# Side-chain replacements in a nanobody against a PepSY domain-containing protein

The target was a PepSY domain-containing protein from Candidatus Bathyarchaeota archaeon.

Target sequence: MTRVIWGRYEQAYEAIHNAILSSITSAPEGKRITRIELEWNADKSLKTLKAFENDELLFTLNFAWNPDGTLKTISRTE

Starting nanobody, numbered sequentially along the chain: QVQLQESGGGLVQAGGSLRLSCAASGYLFFLLIIGWYRQAPGKEREFVAAILFFGPTKYADSVKGRFTISRDNAKNTVYLQMNSLKPEDTAVYYCAAKLYISSSPRYWGQGTQVTVSS

The predicted pose of the binder on its target:
């Protein structure tokens, strides 16, 4: 089976994956993500991820990217 | 758990196009790294294309410029647009998914046959 090499995107994927899992595990008891909304920068990089339970916003992740396309920061707002 | 269902396979003449769909069901499907693999008779299964939820894509050299992978998060669906098809593209195409970038795919669809006639 050929393995896919993602290069610099590997670091970004791991960081985003962990930030989402951390945000899920810190959610109040009984809350579940039922909907995700993504917003993109003009250059097609990911700007925000908003997680909802139905119409209730649970958390927002905000993304900043370096000029070379690597992930710089992820910050959470409620 | 996660279930994957392929559709869109069939018979097409060389030079033609097909679009494969992979419908994913399951909690937090957007975390999945979803890709397409194919297996021709008598050959090992090989990578075709994959997509990360935040945009990046990868393709096998043999399909670059002809195939396009895309993702519709609202429909929980990943697509493989296959253009300029050749007889050597004939295979069973599998949708596959994983949660961890360094692992083998954990979830597999049942496959859809693509046959390209000359």
């Amino acid at each position: 089976m050929t393995r896919v090499i993602w290069g610099r995107y590997e670091q970004a994927y791991e960081a985003i994956h962990n930030a989402i899992l951390s945000s899920i595990t810190s959610a109040p008891e009984g809350k579940r993500i039922t909907r995700i909304e993504l917003e993109w920068n003009a250059d097609k990089s990911l700007k925000t991820l908003k997680a909802f339970e139905n119409d209730e916003l649970l958390f927002t992740l905000n993304f900043a990217w370096n000029p070379d396309g690597t992930l710089k920061t992820i910050s959470r707002t409620e | 758990q996660v279930q994957l269902q392929e559709s869109g396979g069939g018979l097409v003449q060389a030079g033609g196009s097909l679009r494969l769909s992979c419908a994913a069901s399951g909690y937090l499907f957007f975390l999945l790294i979803i890709g397409w693999y194919r297996q021709a008779p008598g050959k090992e299964r090989e990578f075709v294309a994959a997509i990360l939820f935040f945009g990046p894509t990868k393709y096998a050299d043999s399909v670059k410029g002809r195939f396009t992978i895309s993702r519709d998060n609202a429909k929980n669906t990943v697509y493989l647009q296959m253009n300029s098809l050749k007889p050597e593209d004939t295979a069973v195409y599998y949708c596959a998914a994983k949660l961890y970038i360094s692992s083998s795919p954990r979830y597999w669809g049942q496959g859809t046959q693509v046959t390209v006639s000359s």

All structures and changes in binding described here were computational predictions, unconfirmed by measurement.

## Y100F

Y100F was predicted to render the binder neither more nor less potent. In CDR3, Y100 had rested against target H17, which phenylalanine only grazed, while binder F54 gained contact with target Y9. The tyrosine hydroxyl appeared dispensable, and the starting design remained the incumbent.

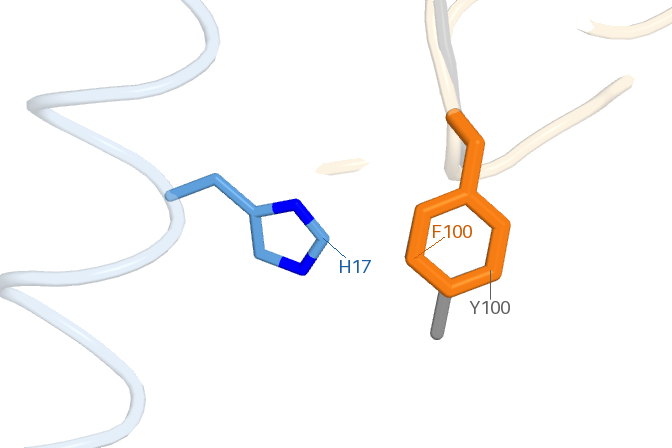
Y100F beside target H17, with the old side chain gray, the new one orange and target residues blue. Here and below, any dashes link polar atoms that lie close in one sampled model; a bond that most other predictions lack is treated as absent in the text.

## F54P

The predicted effect of F54P on affinity was severely detrimental. F54, in CDR2, had nestled among target A12, Y13, I16, L46 and W65, whereas the variant could not be placed reliably on the target. Proline probably could not fill this largely hydrophobic pocket, and may also have distorted the loop.

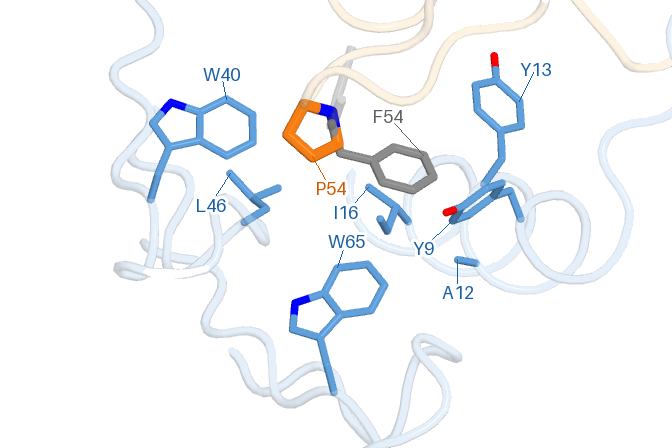
F54P, laid onto the earlier design's pose, among target Y9, A12, Y13, I16, W40, L46 and W65.

## S104T

The S104T variant's predicted binding paralleled the incumbent's. Neither serine nor threonine at this CDR3 position touched the target consistently, so the added methyl group apparently had nothing to engage. The incumbent was retained.

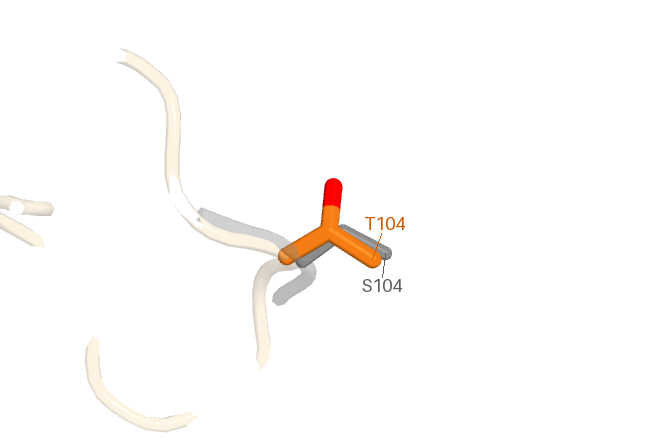
S104T, with no target residue close enough to be drawn.

## K98F/S103I

Against the incumbent, K98F/S103I won on predicted affinity. Neither original CDR3 residue had held a stable contact, but F98 now lay against target V4 and I103 brushed target R3. Binder Y37 and K58 gained hydrogen bonds to the backbone of target T2 and I5, respectively, and binder Y100 reached target Y13.

In exchange, binder Y37 left target M1, and binder L31 lost both its contact with target H17 and its backbone hydrogen bond to target Y13. A better grip on the target's N-terminal segment plausibly outweighed these losses, although the replacements could not be credited separately. This variant became the incumbent.

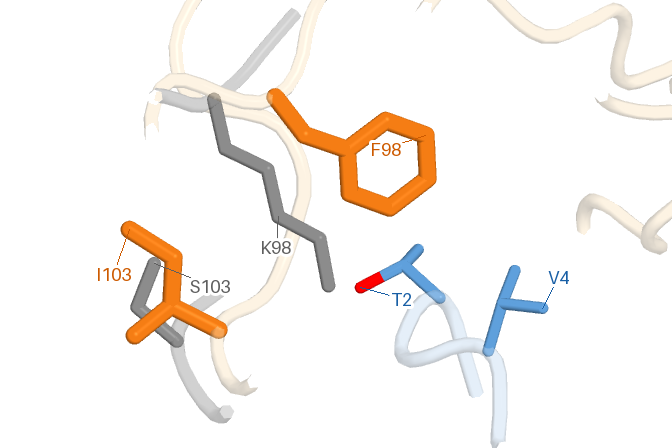
K98F/S103I near target T2 and V4.

## I33P

Incorporating I33P was expected to boost affinity. At this CDR1 position, proline leaned on target Y13 as isoleucine had. Nearby, binder L31 recovered its backbone hydrogen bond to target Y13 and its contact with target H17, and binder L28 reached target I24. Proline restricts backbone rotation and may have held the loop in a shape suited to the target helix. It was carried forward.

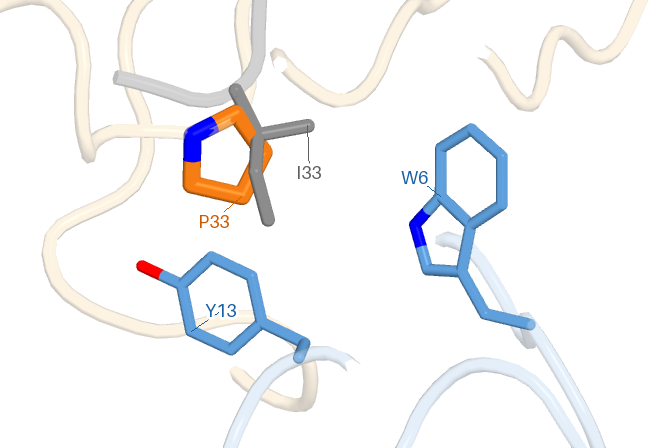
I33P beside target W6 and Y13.

## L32I/A50I

L32I/A50I was thought to leave the binder far less able to bind. L32 in CDR1 had only skimmed target Y13, while A50 in CDR2 had sat against target W6. No dependable complex emerged for the variant. Isoleucine may have been too bulky beside the tryptophan, but the altered branching at binder position 32 could also have contributed.

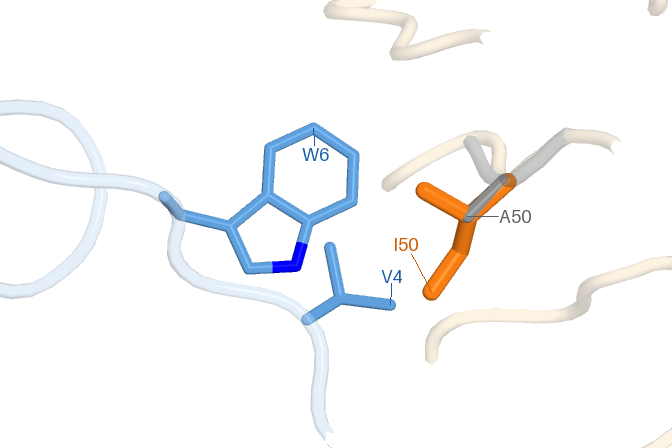
A50I, laid onto the earlier design's pose, near target V4 and W6.

## Y27Q/F53V

Y27Q/F53V rendered the binder much less potent in the prediction. Y27 in CDR1 had lain against target R32, and F53 in CDR2 had covered Y13, I16 and I20 on the target helix. The variant's binding geometry was uncertain. Valine offers much less hydrophobic surface than phenylalanine, but two aromatic rings were removed together and either loss might have mattered.

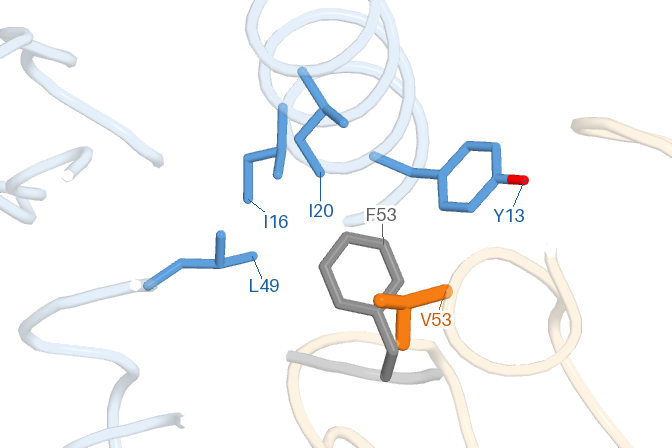
F53V, laid onto the earlier design's pose, facing target Y13, I16, I20 and L49.

## P33R/S102D

The computed effect of P33R/S102D on affinity was strongly detrimental. In CDR1, R33 kept proline's contact with target Y13 and added target W6. In CDR3, S102 had hydrogen-bonded to target E10, whereas D102 made no lasting contact. Binder Y100 lost target Y13, binder I101 lost target W6, and binder Y27 lost target R32.

New hydrogen bonds, from binder Y100 to target N18 and between the backbones of binder I103 and target V4, did not compensate. A long, charged arginine may have been ill suited to the aromatic patch, and aspartate may have been repelled by target E10.

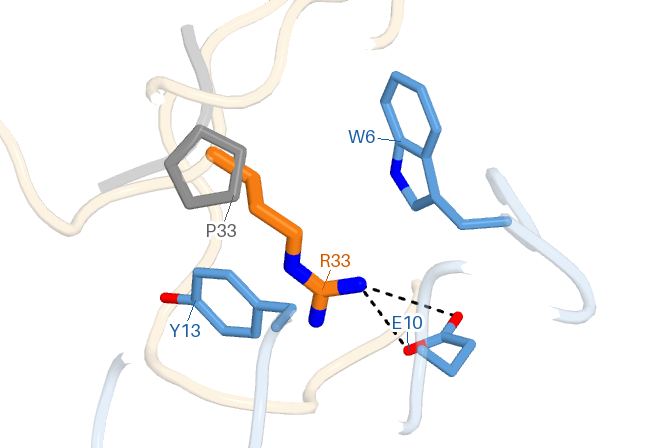
P33R among target W6, E10 and Y13.

## I34V/F54L

The I34V/F54L variant's modelled binding underperformed the incumbent's by a wide margin. I34 in CDR1 had made no persistent contact, whereas F54 had filled its pocket, now also touching target Y9. The variant found no convincing placement. Together with F54P, this suggested that the pocket needed a broad aromatic ring, although leucine was not tested alone.

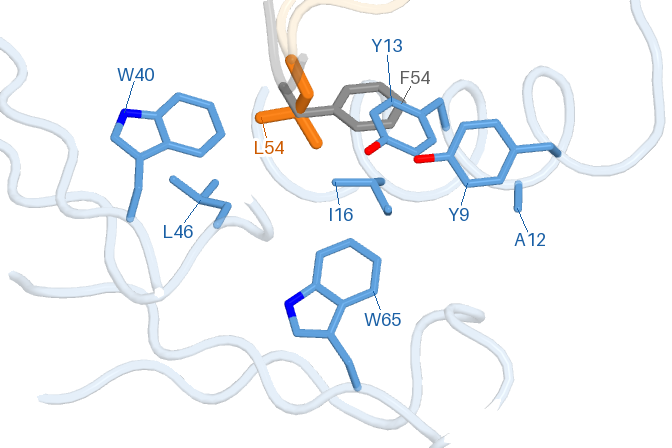
F54L among target Y9, A12, Y13, I16, W40, L46 and W65.

## I34V/S104T

I34V/S104T beat the incumbent on predicted affinity. Binder position 34 stayed clear of the target. S104, which by now hydrogen-bonded to target T2, gave way to a threonine that lightly touched target T2 and R3. Binder S102 lost its hydrogen bond to target E10, but binder I103 settled against target R3 and V4 and formed a backbone-to-backbone hydrogen bond with the latter.

CDR3 thus seemed better seated on the N-terminal segment. S104T alone had been neutral in an earlier background, so the gain could not be assigned to either replacement. Both entered the incumbent, and their success made F54L the likelier cause of the preceding loss.

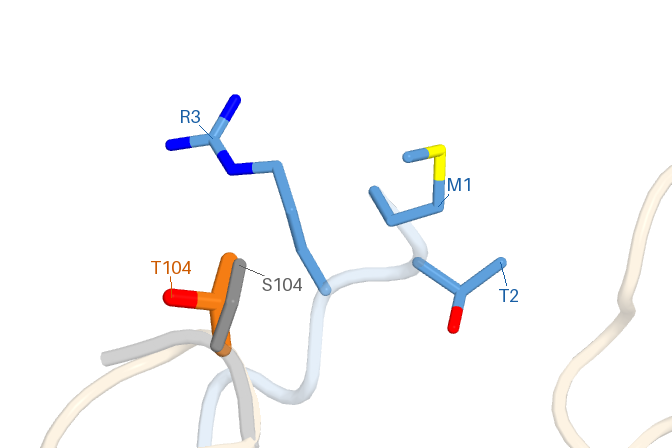
S104T near target M1, T2 and R3.

## I101L

Incorporating I101L was not expected to alter affinity. In CDR3, I101 had touched target W6, E10 and Y13, and leucine kept only E10 and Y13. Binder F54 also lost target Y9. A similarly sized hydrophobic residue apparently sufficed, and the incumbent stood.

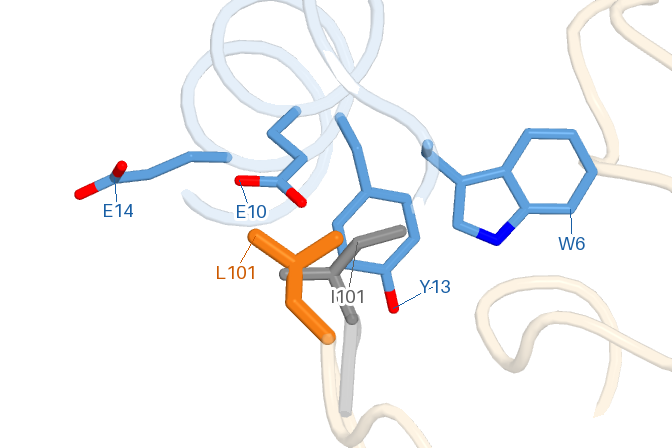
I101L among target W6, E10, Y13 and E14.

## F30V

F30V was thought to leave the binder less able to bind. In CDR1, F30 had bridged target I20 and I36, while valine reached only I36. Neighboring contacts shifted: binder Y27 moved from target R32 onto target I33 and T34, binder L28 left target I33, and binder L31 gained target I36 but lost its backbone hydrogen bond to target Y13. Valine was probably too short to span the gap between helix and strand.

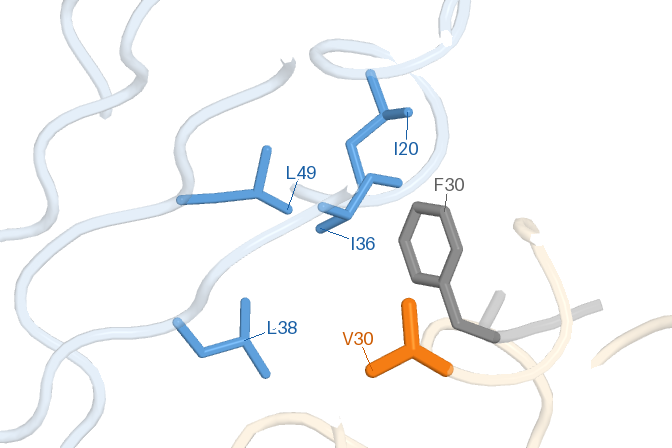
F30V facing target I20, I36, L38 and L49.

## Y27L/F53E

Y27L/F53E was predicted to render the binder far less potent. Binder Y27 had contacted target R32 and hydrogen-bonded to the backbone of target I33, while binder F53 had covered target Y13, I16 and I20. The variant yielded no trustworthy complex. Leucine lacks a hydrogen-bonding side chain, and glutamate would bring charge to a hydrophobic surface. As with Y27Q/F53V, the two effects could not be separated.

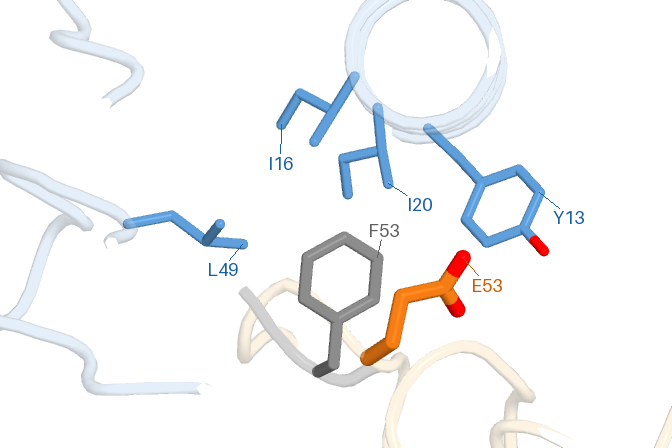
F53E, laid onto the earlier design's pose, facing target Y13, I16, I20 and L49.

## I101L/S102D

For I101L/S102D, no effect on affinity was expected. Binder L101 traded target W6 for E14, and D102 merely brushed target V4, as serine had. Binder F54 again lost target Y9, and framework contacts reshuffled around target M1 and T2. Aspartate's tolerance here cast suspicion on arginine in P33R/S102D, though not conclusively, since S102 no longer had a hydrogen bond to lose. The incumbent was kept.

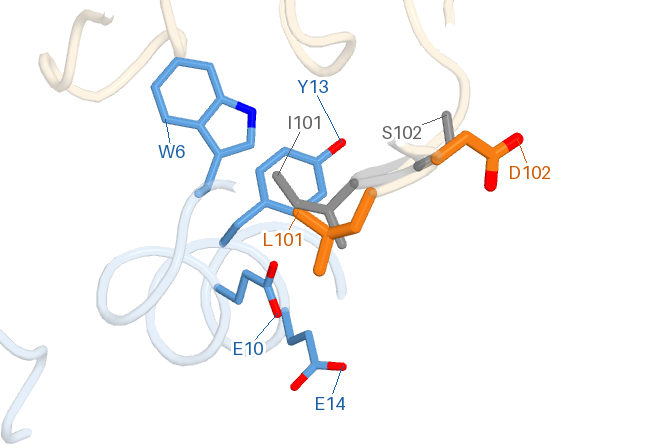
I101L/S102D near target W6, E10, Y13 and E14.

## L99K/I101L

The L99K/I101L variant's computed binding matched the incumbent's. Neither leucine nor lysine at CDR3 position 99 engaged the target steadily, which probably explained why a charge was accepted. Binder L101 again gave up target W6, while binder F54 lost target Y9 and binder I103 lost its packing against target V4. Neither replacement was adopted.

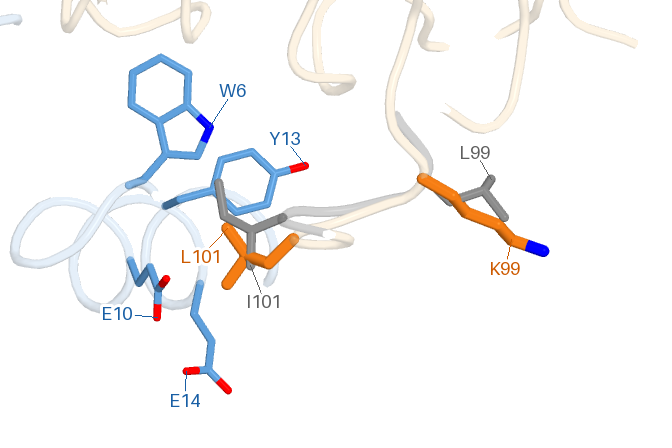
L99K/I101L near target W6, E10, Y13 and E14.

## I103Y

Against the incumbent, I103Y tied on predicted affinity. In CDR3, tyrosine lay against target R3 and I5, where isoleucine had met R3 and V4. The backbone hydrogen bond with target V4 survived, suggesting that either bulky side chain could support this pairing. The incumbent stayed in place.

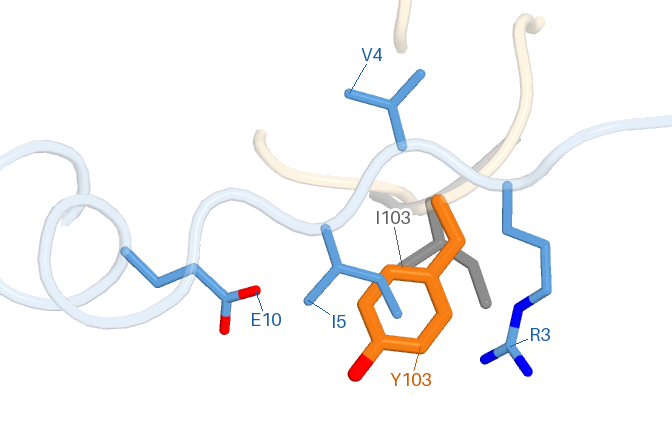
I103Y beside target R3, V4, I5 and E10.

## The final design and the target's preferences

The best design carried I33P/I34V/K98F/S103I/S104T and was predicted to bind far better than the starting nanobody, with a confidently modelled interface.

Final sequence: QVQLQESGGGLVQAGGSLRLSCAASGYLFFLLPVGWYRQAPGKEREFVAAILFFGPTKYADSVKGRFTISRDNAKNTVYLQMNSLKPEDTAVYYCAAFLYISITPRYWGQGTQVTVSS

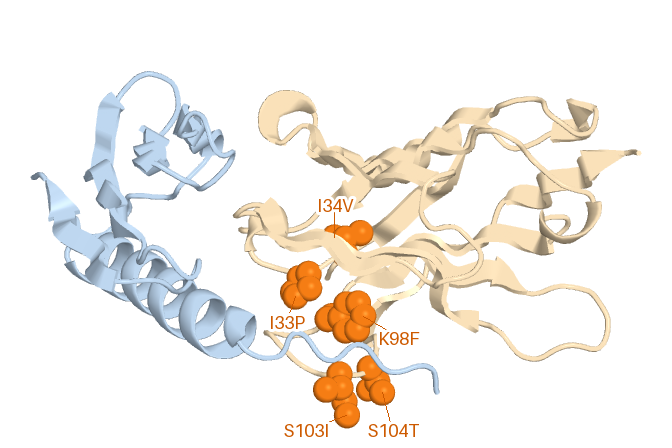
The final complex, with the target pale blue, the binder pale orange and side chains that differ from the start as orange spheres.

The predictions favored large aromatic side chains on the target's hydrophobic surface. The clearest cases were binder F54, in the pocket lined by target Y9, A12, Y13, I16, L46 and W65, and binder F30, across target I20 and I36. Binder F53 on the helix and Y27 beside target R32 also appeared worth keeping, although they were only replaced together. Proline was favored at binder position 33, against target Y13.

Along the target's N-terminal segment, the favored arrangement combined binder F98 against target V4, a bulky residue at binder position 103, and hydrogen bonds to the target backbone from binder Y37, K58 and I103. Binder positions 99 to 102 accepted certain replacements without predicted gain.

The predictions argued against shrinking binder F30 or F54. Less certainly, because the evidence came from paired replacements, they disfavored a small or charged residue at binder position 53, arginine at 33, and added bulk at 50 beside target W6.